Mutations in a minibinder against a Demequina gamma-glutamylcyclotransferase family protein

The target is a gamma-glutamylcyclotransferase family protein from Demequina, possibly a single domain of it: MTIEHPARLVAAAPADAPAHDAGLDLPYIVYGTLRPGGLNSHLVTTHGGRWGASLALPGYVMLDSPHGYPYLVPLDPARASAVPVRADLVEPPADATAQAALRAALDELETYRGPGGDNEYERVAVRIDDAGVERCAWIYVVSAAVPTEGLPLIGHGDWMEWSRA

The starting minibinder is: MRRRRRRREERELERRREELARELSPDEAKVFQQYSRSIERYIKDLKLRLRAYKKIFELVKKHGGKFNKEFIAESKKVKFELLKEQQ

Structure prediction before any mutation:
């Protein structure tokens, strides 16, 4: 397959979201340094991840951080005029041990210690439509504990363009 | 006129940043250049910006051009300290 159709965000907070320690076979939505060509993209491939469909994320706003990586915050539904965030899917490997290793590497990079942890990002599930198939996918969004007031808006939603500018 | 003088000083700093980048391996330079653009967005005082380039240059070399947790933790401290001095 030479060209994949974009996947589509269907819903945040799906009722059938897996527990935080499950869903190791689900894809991850990446929008920052983990995207193809990003400074941490090697973390994906060294742990057996494969690039899947591209994806646009309406309902999120991308902010720059002073640390060289982006934050996503949910868009206020009353202000639905943001450009969708540019993202890609990472498909985990088929091997269960490799799936767990990828999860551990991503959780470590994103400083996610599980529910109630001292987290920089929260790993949450969303529902996507990928080539006509609905399934859950994981995404790391900035934790409510992280101050985001005054951080610059990345209005075009594309970390790869922003980080090169 | 103040805008034009600042722009000239910014271009001079960009040239100095590029001189530092040329001393780095390709992997190191990628991290240094990308992180330097982040510095430019947050450190507006041009004297502090030059100090930031030099400090980040040393951290990039120390960590061999890896954008890992250790580099991120150390670079966060540098940026935090310089942001406090700017205020």
């Amino acid at each position: 397959m030479t060209i994949e159709h974009p996947a589509r965000l269907v819903a945040a907070a799906p009722a059938d979201a897996p527990a935080h320690d499950a869903g190791l076979d689900l894809p991850y939505i990446v929008y920052g340094t983990l995207r193809p060509g990003g400074l941490n993209s090697h973390l994906v491939t060294t742990h057996g991840g494969r690039w899947g469909a591209s994806l646009a994320l309406p309902g999120y706003v991308m902010l720059d951080s002073p640390h060289g990586y982006p934050y996503l915050v949910p868009l206020d539904p009353a202000r639905a005029s943001a450009v969708p965030v540019r993202a890609d899917l990472v498909e985990p490997p088929a091997d269960a041990t490799a799936q767990a290793a990828l999860r551990a590497a991503l959780d470590e990079l994103e400083t996610y210690r599980g529910p109630g942890g001292d987290n920089e990002y929260e790993r949450v599930a969303v529902r996507i439509d990928d080539a006509g198939v609905e399934r859950c996918a994981w995404i790391y969004v900035v934790s409510a504990a992280v101050p985001t007031e005054g951080l610059p808006l990345i209005g075009h939603g594309d970390w790869m363009e922003w980080s090169r500018a | 006129m103040r805008r034009r003088r600042r722009r000239r000083e910014e271009r001079e700093l960009e040239r100095r940043r590029e001189e530092l980048a040329r001393e780095l391996s390709p992997d190191e330079a990628k991290v240094f250049q990308q992180y330097s653009r982040s510095i430019e967005r947050y450190i507006k005082d041009l004297k502090l910006r030059l100090r930031a380039y030099k400090k980040i240059f040393e951290l990039v070399k120390k960590h061999g051009g890896k954008f890992n947790k250790e580099f991120i933790a150390e670079s966060k401290k540098v940026k935090f300290e310089l942001l406090k001095e700017q205020q």

Every structure here, and every gain, loss or lack of change, is a computational estimate rather than a measurement.

1. We begin with A73E, in helix 4 of the binder, and the variant ranks lower than the starting design. Neither alanine nor glutamate keeps a steady contact with the target here. The binder's K69 stops leaning against target L109, so the cost may be indirect, but the contacts at position 73 do not explain it. The starting design remains the parent, meaning the best design so far, on which the next variant is built.

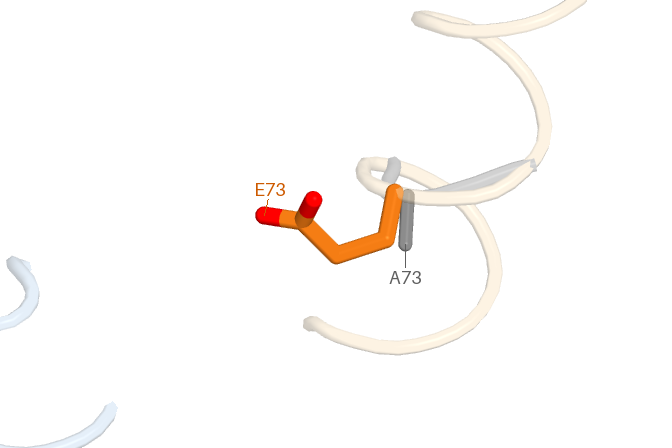
The A73E site, with no target residue near enough to draw; in the close-ups the old side chain is gray, the new one orange and target residues blue. Dashes in these pictures mark polar contacts in a single prediction; the text follows the consensus of the predictions, so the two can differ.

2. Next come R37L in helix 2, with K69R and I72V in helix 4. The calculation strongly disfavors the combination. In the parent, binder R37 rests against target A165, K69 touches target L109 and hydrogen bonds to T111, and I72 lies against the ring of target Y69. The variant has no reliably placed complex, so we cannot see which contact gives way or single out a mutation. We keep the parent.

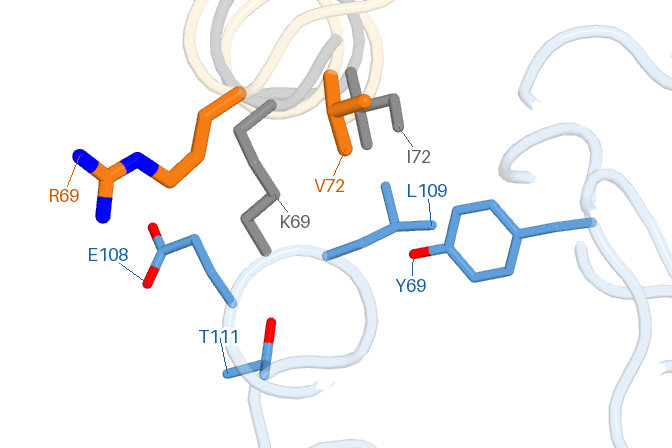
K69R and I72V overlaid on the parent's pose, near target Y69, E108, L109 and T111.

3. With R41M alone, in helix 2, predicted binding is greatly reduced. The parent's arginine lies against target W162 and hydrogen bonds to the backbone of W162 and A165, at the end of the target chain. Methionine keeps a long, flexible side chain but has no charge and cannot donate those bonds. The model no longer settles on a binding mode, which suggests that the arginine's polar tip matters. R41 stays.

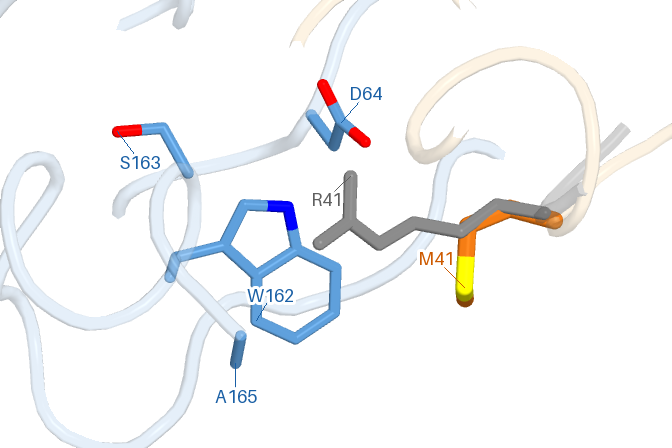
R41M beside target D64, W162, S163 and A165.

4. The mutation I72R, in helix 4, is computed to be favorable. Isoleucine touches only target Y69. Arginine keeps that contact, extends to target L109 and hydrogen bonds to its backbone. Meanwhile, binder K69 leaves L109 and T111 for a salt bridge with target E108. Arginine plausibly suits this spot because its hydrocarbon stem can cover a nonpolar surface while its tip reaches a polar partner. This variant becomes the parent.

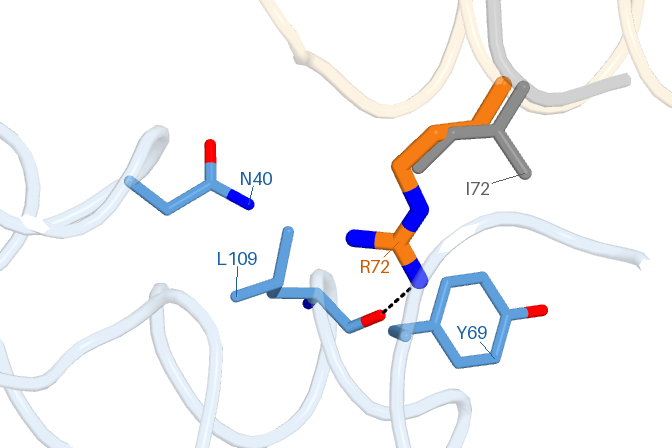
I72R with target N40, Y69 and L109.

5. Back in helix 2, we try R37Q, which ranks far lower than the parent. R37 sits against target A165 and hydrogen bonds to its backbone. Glutamine can also donate hydrogen bonds, but it is shorter and neutral, and with it the binder has no dependable placement. The likely lesson is that the end of the target chain calls for arginine's reach, its charge, or both. We leave R37 in place.

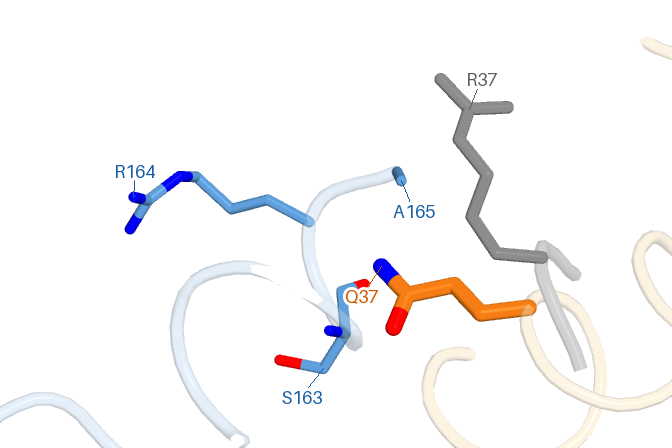
R37Q near target S163, R164 and A165.

6. Y42R, also in helix 2, is strongly disfavored by the calculation. The tyrosine fits against target D64, S65, P66 and P152, and hydrogen bonds to D64. We might expect arginine to pair with that aspartate, yet no convincing complex emerges. Proline rings make good partners for an aromatic face, and a flexible, charged side chain is probably a poor substitute. The parent is unchanged.

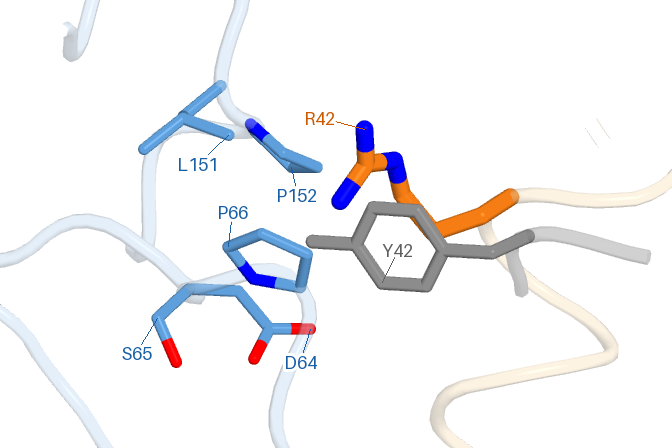
Y42R among target D64, S65, P66, L151 and P152.

7. Now we combine Q34E and R41Q in helix 2 with K76E in helix 4. Predicted binding falls sharply. In the parent, Q34 touches target L39, and R41 lies against target W162 and bonds to its backbone. K76 rests on target H67, hydrogen bonds to Y69 and forms a salt bridge with E120. All three mutations make the binder more negative, and K76E would put an acid opposite an acid. Repulsion is a reasonable guess, but the variant's position is too uncertain to check it or to divide the blame. None is kept.

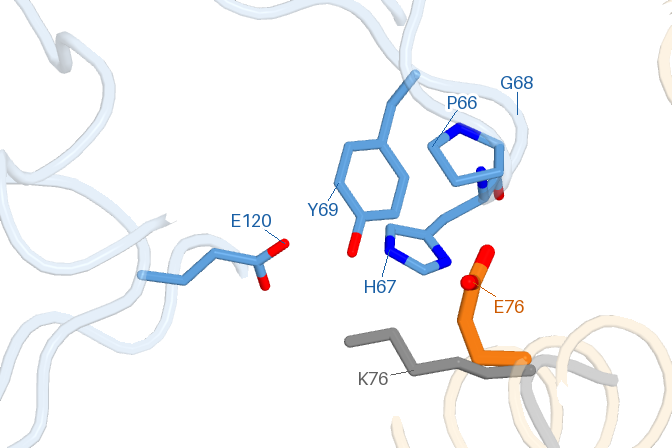
K76E overlaid on the parent's pose, near target P66, H67, G68, Y69 and E120.

8. The next variant carries Y42K, and it is computed to be highly unfavorable. As with arginine, the model cannot place the binder with any assurance. Lysine could in principle pair with target D64, but it has no ring to lay against P66 and P152. Taken together, the two results suggest that a complementary charge does not make up for tyrosine's shape. We stay with the parent.

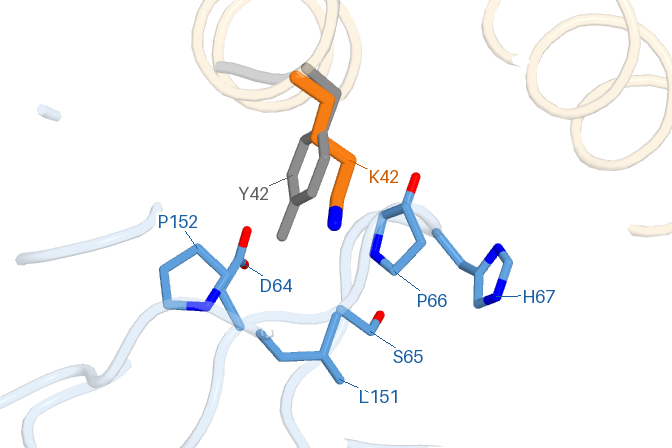
Y42K overlaid on the parent's pose, near target D64, S65, P66, H67, L151 and P152.

9. Here R41W, R72L and K76L go in together, and the variant ranks far below the parent. Each swaps a basic side chain for a hydrophobic one. That removes the groups through which binder R41 bonds to the backbone of target W162, R72 to the backbone of L109, and K76 to Y69 and E120. No trustworthy binding mode remains. Nonpolar surface alone seems unable to replace these polar links, although we cannot separate the three effects. The set is dropped.

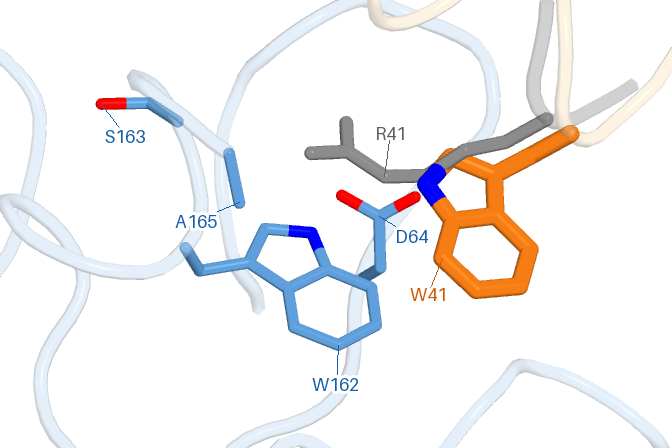
R41W overlaid on the parent's pose, near target D64, W162, S163 and A165.

10. Moving to helix 1, we make R16E, and predicted binding is improved. Neither residue has a lasting contact with the target, and the one change at the interface is that binder R37 loses its hydrogen bond to the backbone of target A165. So the contacts do not account for the gain. A glutamate might ease repulsion within this arginine-rich helix, but that is conjecture. R16E is carried into the new parent.

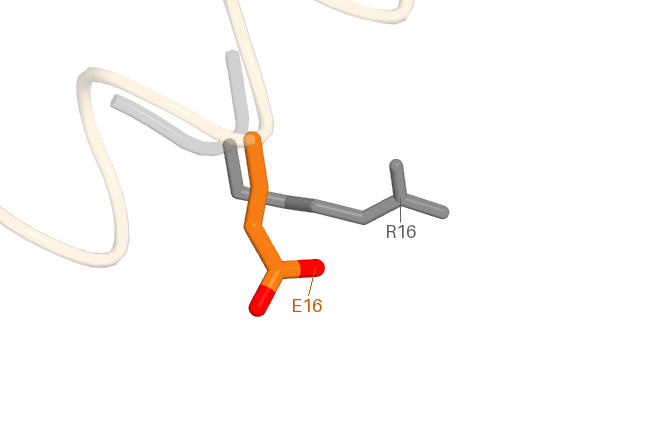
The R16E site, with no target residue close enough to be shown.

11. We then try R37E, K69P and R72I, a combination the calculation disfavors by a wide margin. In the parent, R37 lies against target R164 and A165, K69 sits near the like charge of target R113, and R72 touches target Y69 and L109 and bonds to the L109 backbone. The variant has no well-defined position on the target. Any of the three could contribute: R37E reverses the charge at a position already sensitive to glutamine, proline can disrupt helix 4, and R72I undoes an earlier gain. The parent stands.

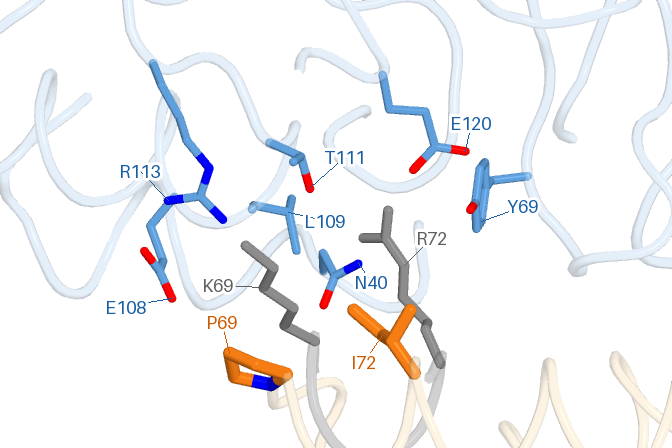
R72I and K69P overlaid on the parent's pose, near target N40, Y69, E108, L109, T111, R113 and E120.

12. Y35M in helix 2 comes with K69R and K79M in helix 4, and this variant ranks higher. At binder position 35, contact shifts from target G68 to H67. R69 lies against target E108 and forms a salt bridge with it, though it is still near R113. M79 keeps the lysine's contact with target P66 but gives up the backbone hydrogen bond. Elsewhere, binder V31 takes over from K30 against target L39, and Q34 bonds to the backbone of target G68. Against that, K30 and R72 lose their bonds to the target backbone, and binder E70 comes near the like charge of E108. The salt bridge and the nonpolar contacts may outweigh these costs, but no mutation is tested alone. All three pass into the parent.

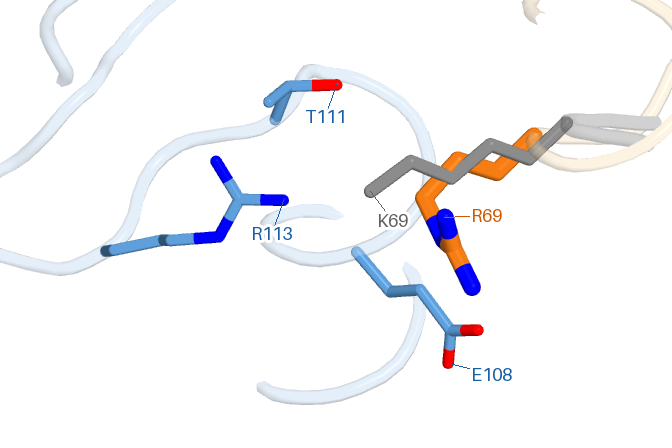
K69R with target E108, T111 and R113.

13. With Y42Q, predicted binding is much reduced. This time we can inspect the contacts. Glutamine touches target P66 and hydrogen bonds to the S65 backbone, but it loses the tyrosine's bond to D64 and its fit against D64, S65 and P152. Other binder residues gain partners: S38 bonds to the backbone of target P66, R72 bonds to that of L109, and R41 forms a salt bridge with D64. These apparently cannot compensate for the missing ring. The mutation is not retained.

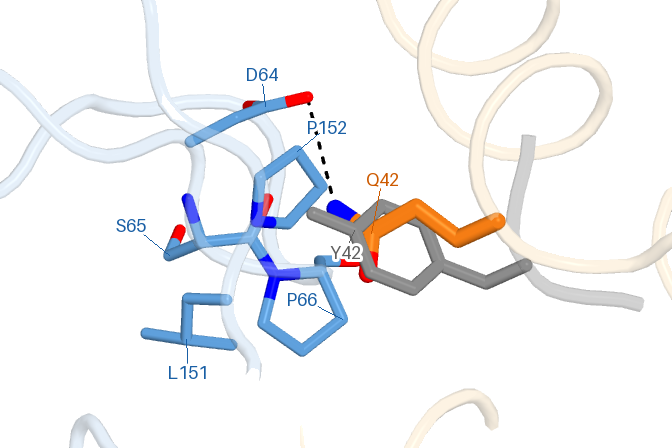
Y42Q among target D64, S65, P66, L151 and P152.

14. Now take E14R in helix 1, Y42H in helix 2 and F80E in helix 4. The calculation favors them over the parent. Binder position 14 has no steady target contact before or after, and E80 only grazes target H67, which the phenylalanine rested against. H42 keeps the tyrosine's fit against target D64, S65, P66 and P152 and its bond to D64, while also bonding to the backbone of D64 and S65. Binder S38 gains a bond to the P66 backbone, and R41 trades its bond to the W162 backbone for a salt bridge with D64. Those two gains also appear with Y42Q, so they are unlikely to be the whole explanation. Histidine's polar aromatic ring looks well suited to the site, though the credit belongs to the set, which becomes the parent.

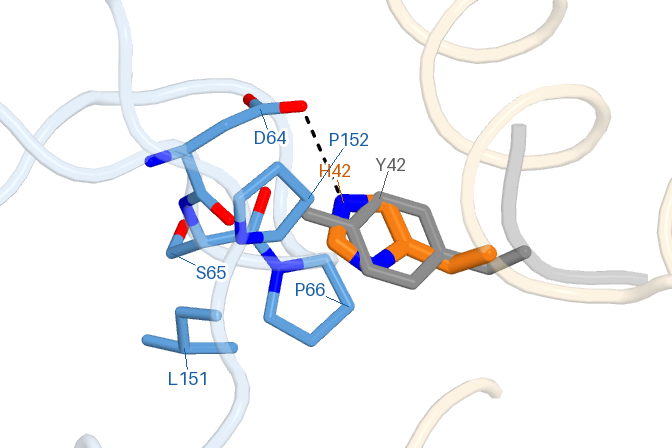
Y42H among target D64, S65, P66, L151 and P152.

15. R37T is paired with F67L and N68F, both in the loop before helix 4, and the result is computed to be very unfavorable. Threonine loses R37's contact with target R164 and its bonds to the backbone of R164 and A165. Binder F67 nestles among target T33, L39, N40, G68 and Y69, with its backbone bonded to N40, whereas leucine touches only L39 and N40. Binder N68 just brushes target L109, and F68 finds no steady partner. Binder R41 and R72 gain hydrogen bonds to the target backbone, and R72 pairs with target E120, but R41 loses D64 and V31 leaves L39. The losses at 37 and 67 are the likeliest causes, though neither is isolated. We keep the parent.

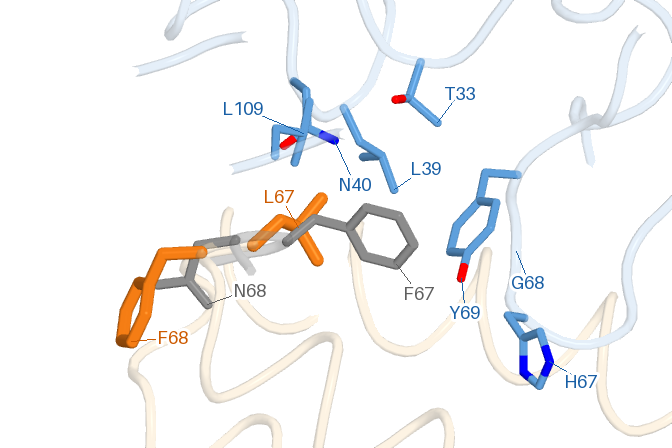
F67L and N68F near target T33, L39, N40, H67, G68, Y69 and L109.

16. In helix 2 we make Q34W, and it ranks lower than the parent. Glutamine touches target L39 and S163 and hydrogen bonds to the G68 backbone. Tryptophan preserves all of that and adds contact with target G68 and W159. However, binder V31 loses touch with L39, and R37 loses its bond to the backbone of target A165. The bulky ring may gain its extra surface by displacing its neighbors. Q34 stays.

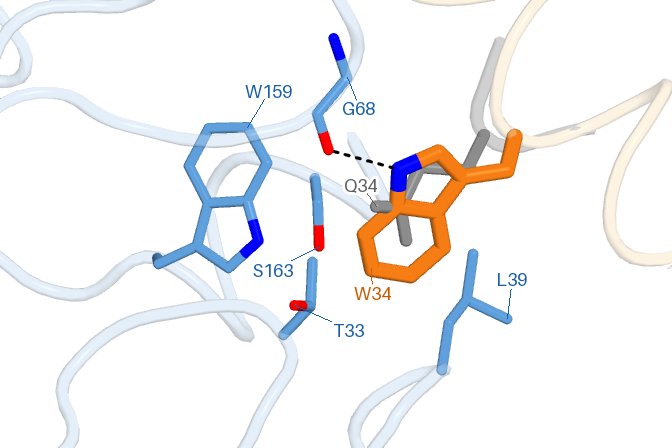
Q34W with target T33, L39, G68, W159 and S163.

The best design overall is variant 14, which carries E14R, R16E, Y35M, Y42H, K69R, I72R, K79M and F80E. It ranks far higher than the starting design, and its interface is predicted with confidence.

Its sequence is: MRRRRRRREERELRREREELARELSPDEAKVFQQMSRSIERHIKDLKLRLRAYKKIFELVKKHGGKFNREFRAESKKVMEELLKEQQ

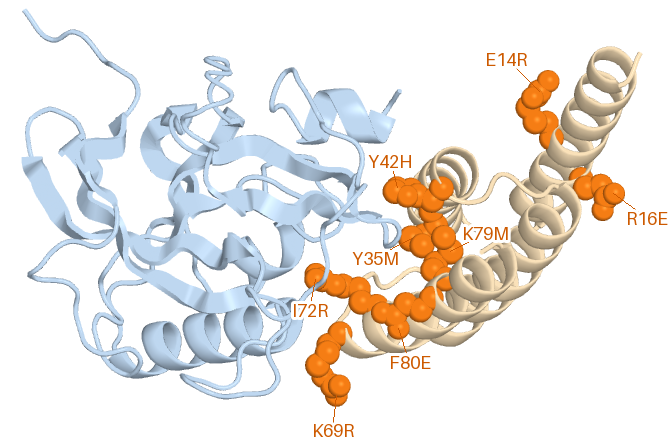
The whole final complex, with the target pale blue, the binder pale orange and side chains that differ from the start as orange spheres.

So what does this target want from a binder? On helix 2, the predictions favor a ring that can hydrogen bond at position 42, histidine or tyrosine, fitted against target D64, S65, P66 and P152. They favor arginine at 37, reaching the backbone of target R164 and A165, and at 41, lying against target W162 and pairing with D64. Binder Q34 and S38 add bonds to the backbone of target G68 and P66, while K30 and V31 cover target L39.

In the loop and helix 4, the favored design has F67 seated among target T33, L39, N40, G68 and Y69, and long basic side chains facing the target's glutamates: R69 with E108, R72 with E110 and K76 with E120. Binder R72 also covers target Y69 and L109. Nonpolar M35, M79 and L83 lie against the target's P66 and H67 loop. Of these choices, only arginine at 72 is supported by a mutation made alone.

The predictions argue against arginine, lysine or glutamine at binder position 42, glutamine at 37, methionine at 41, tryptophan at 34 and glutamate at 73. They also disfavor the combinations that strip positive charge from 72 or 76, or that shrink F67, although those effects are entangled with other mutations.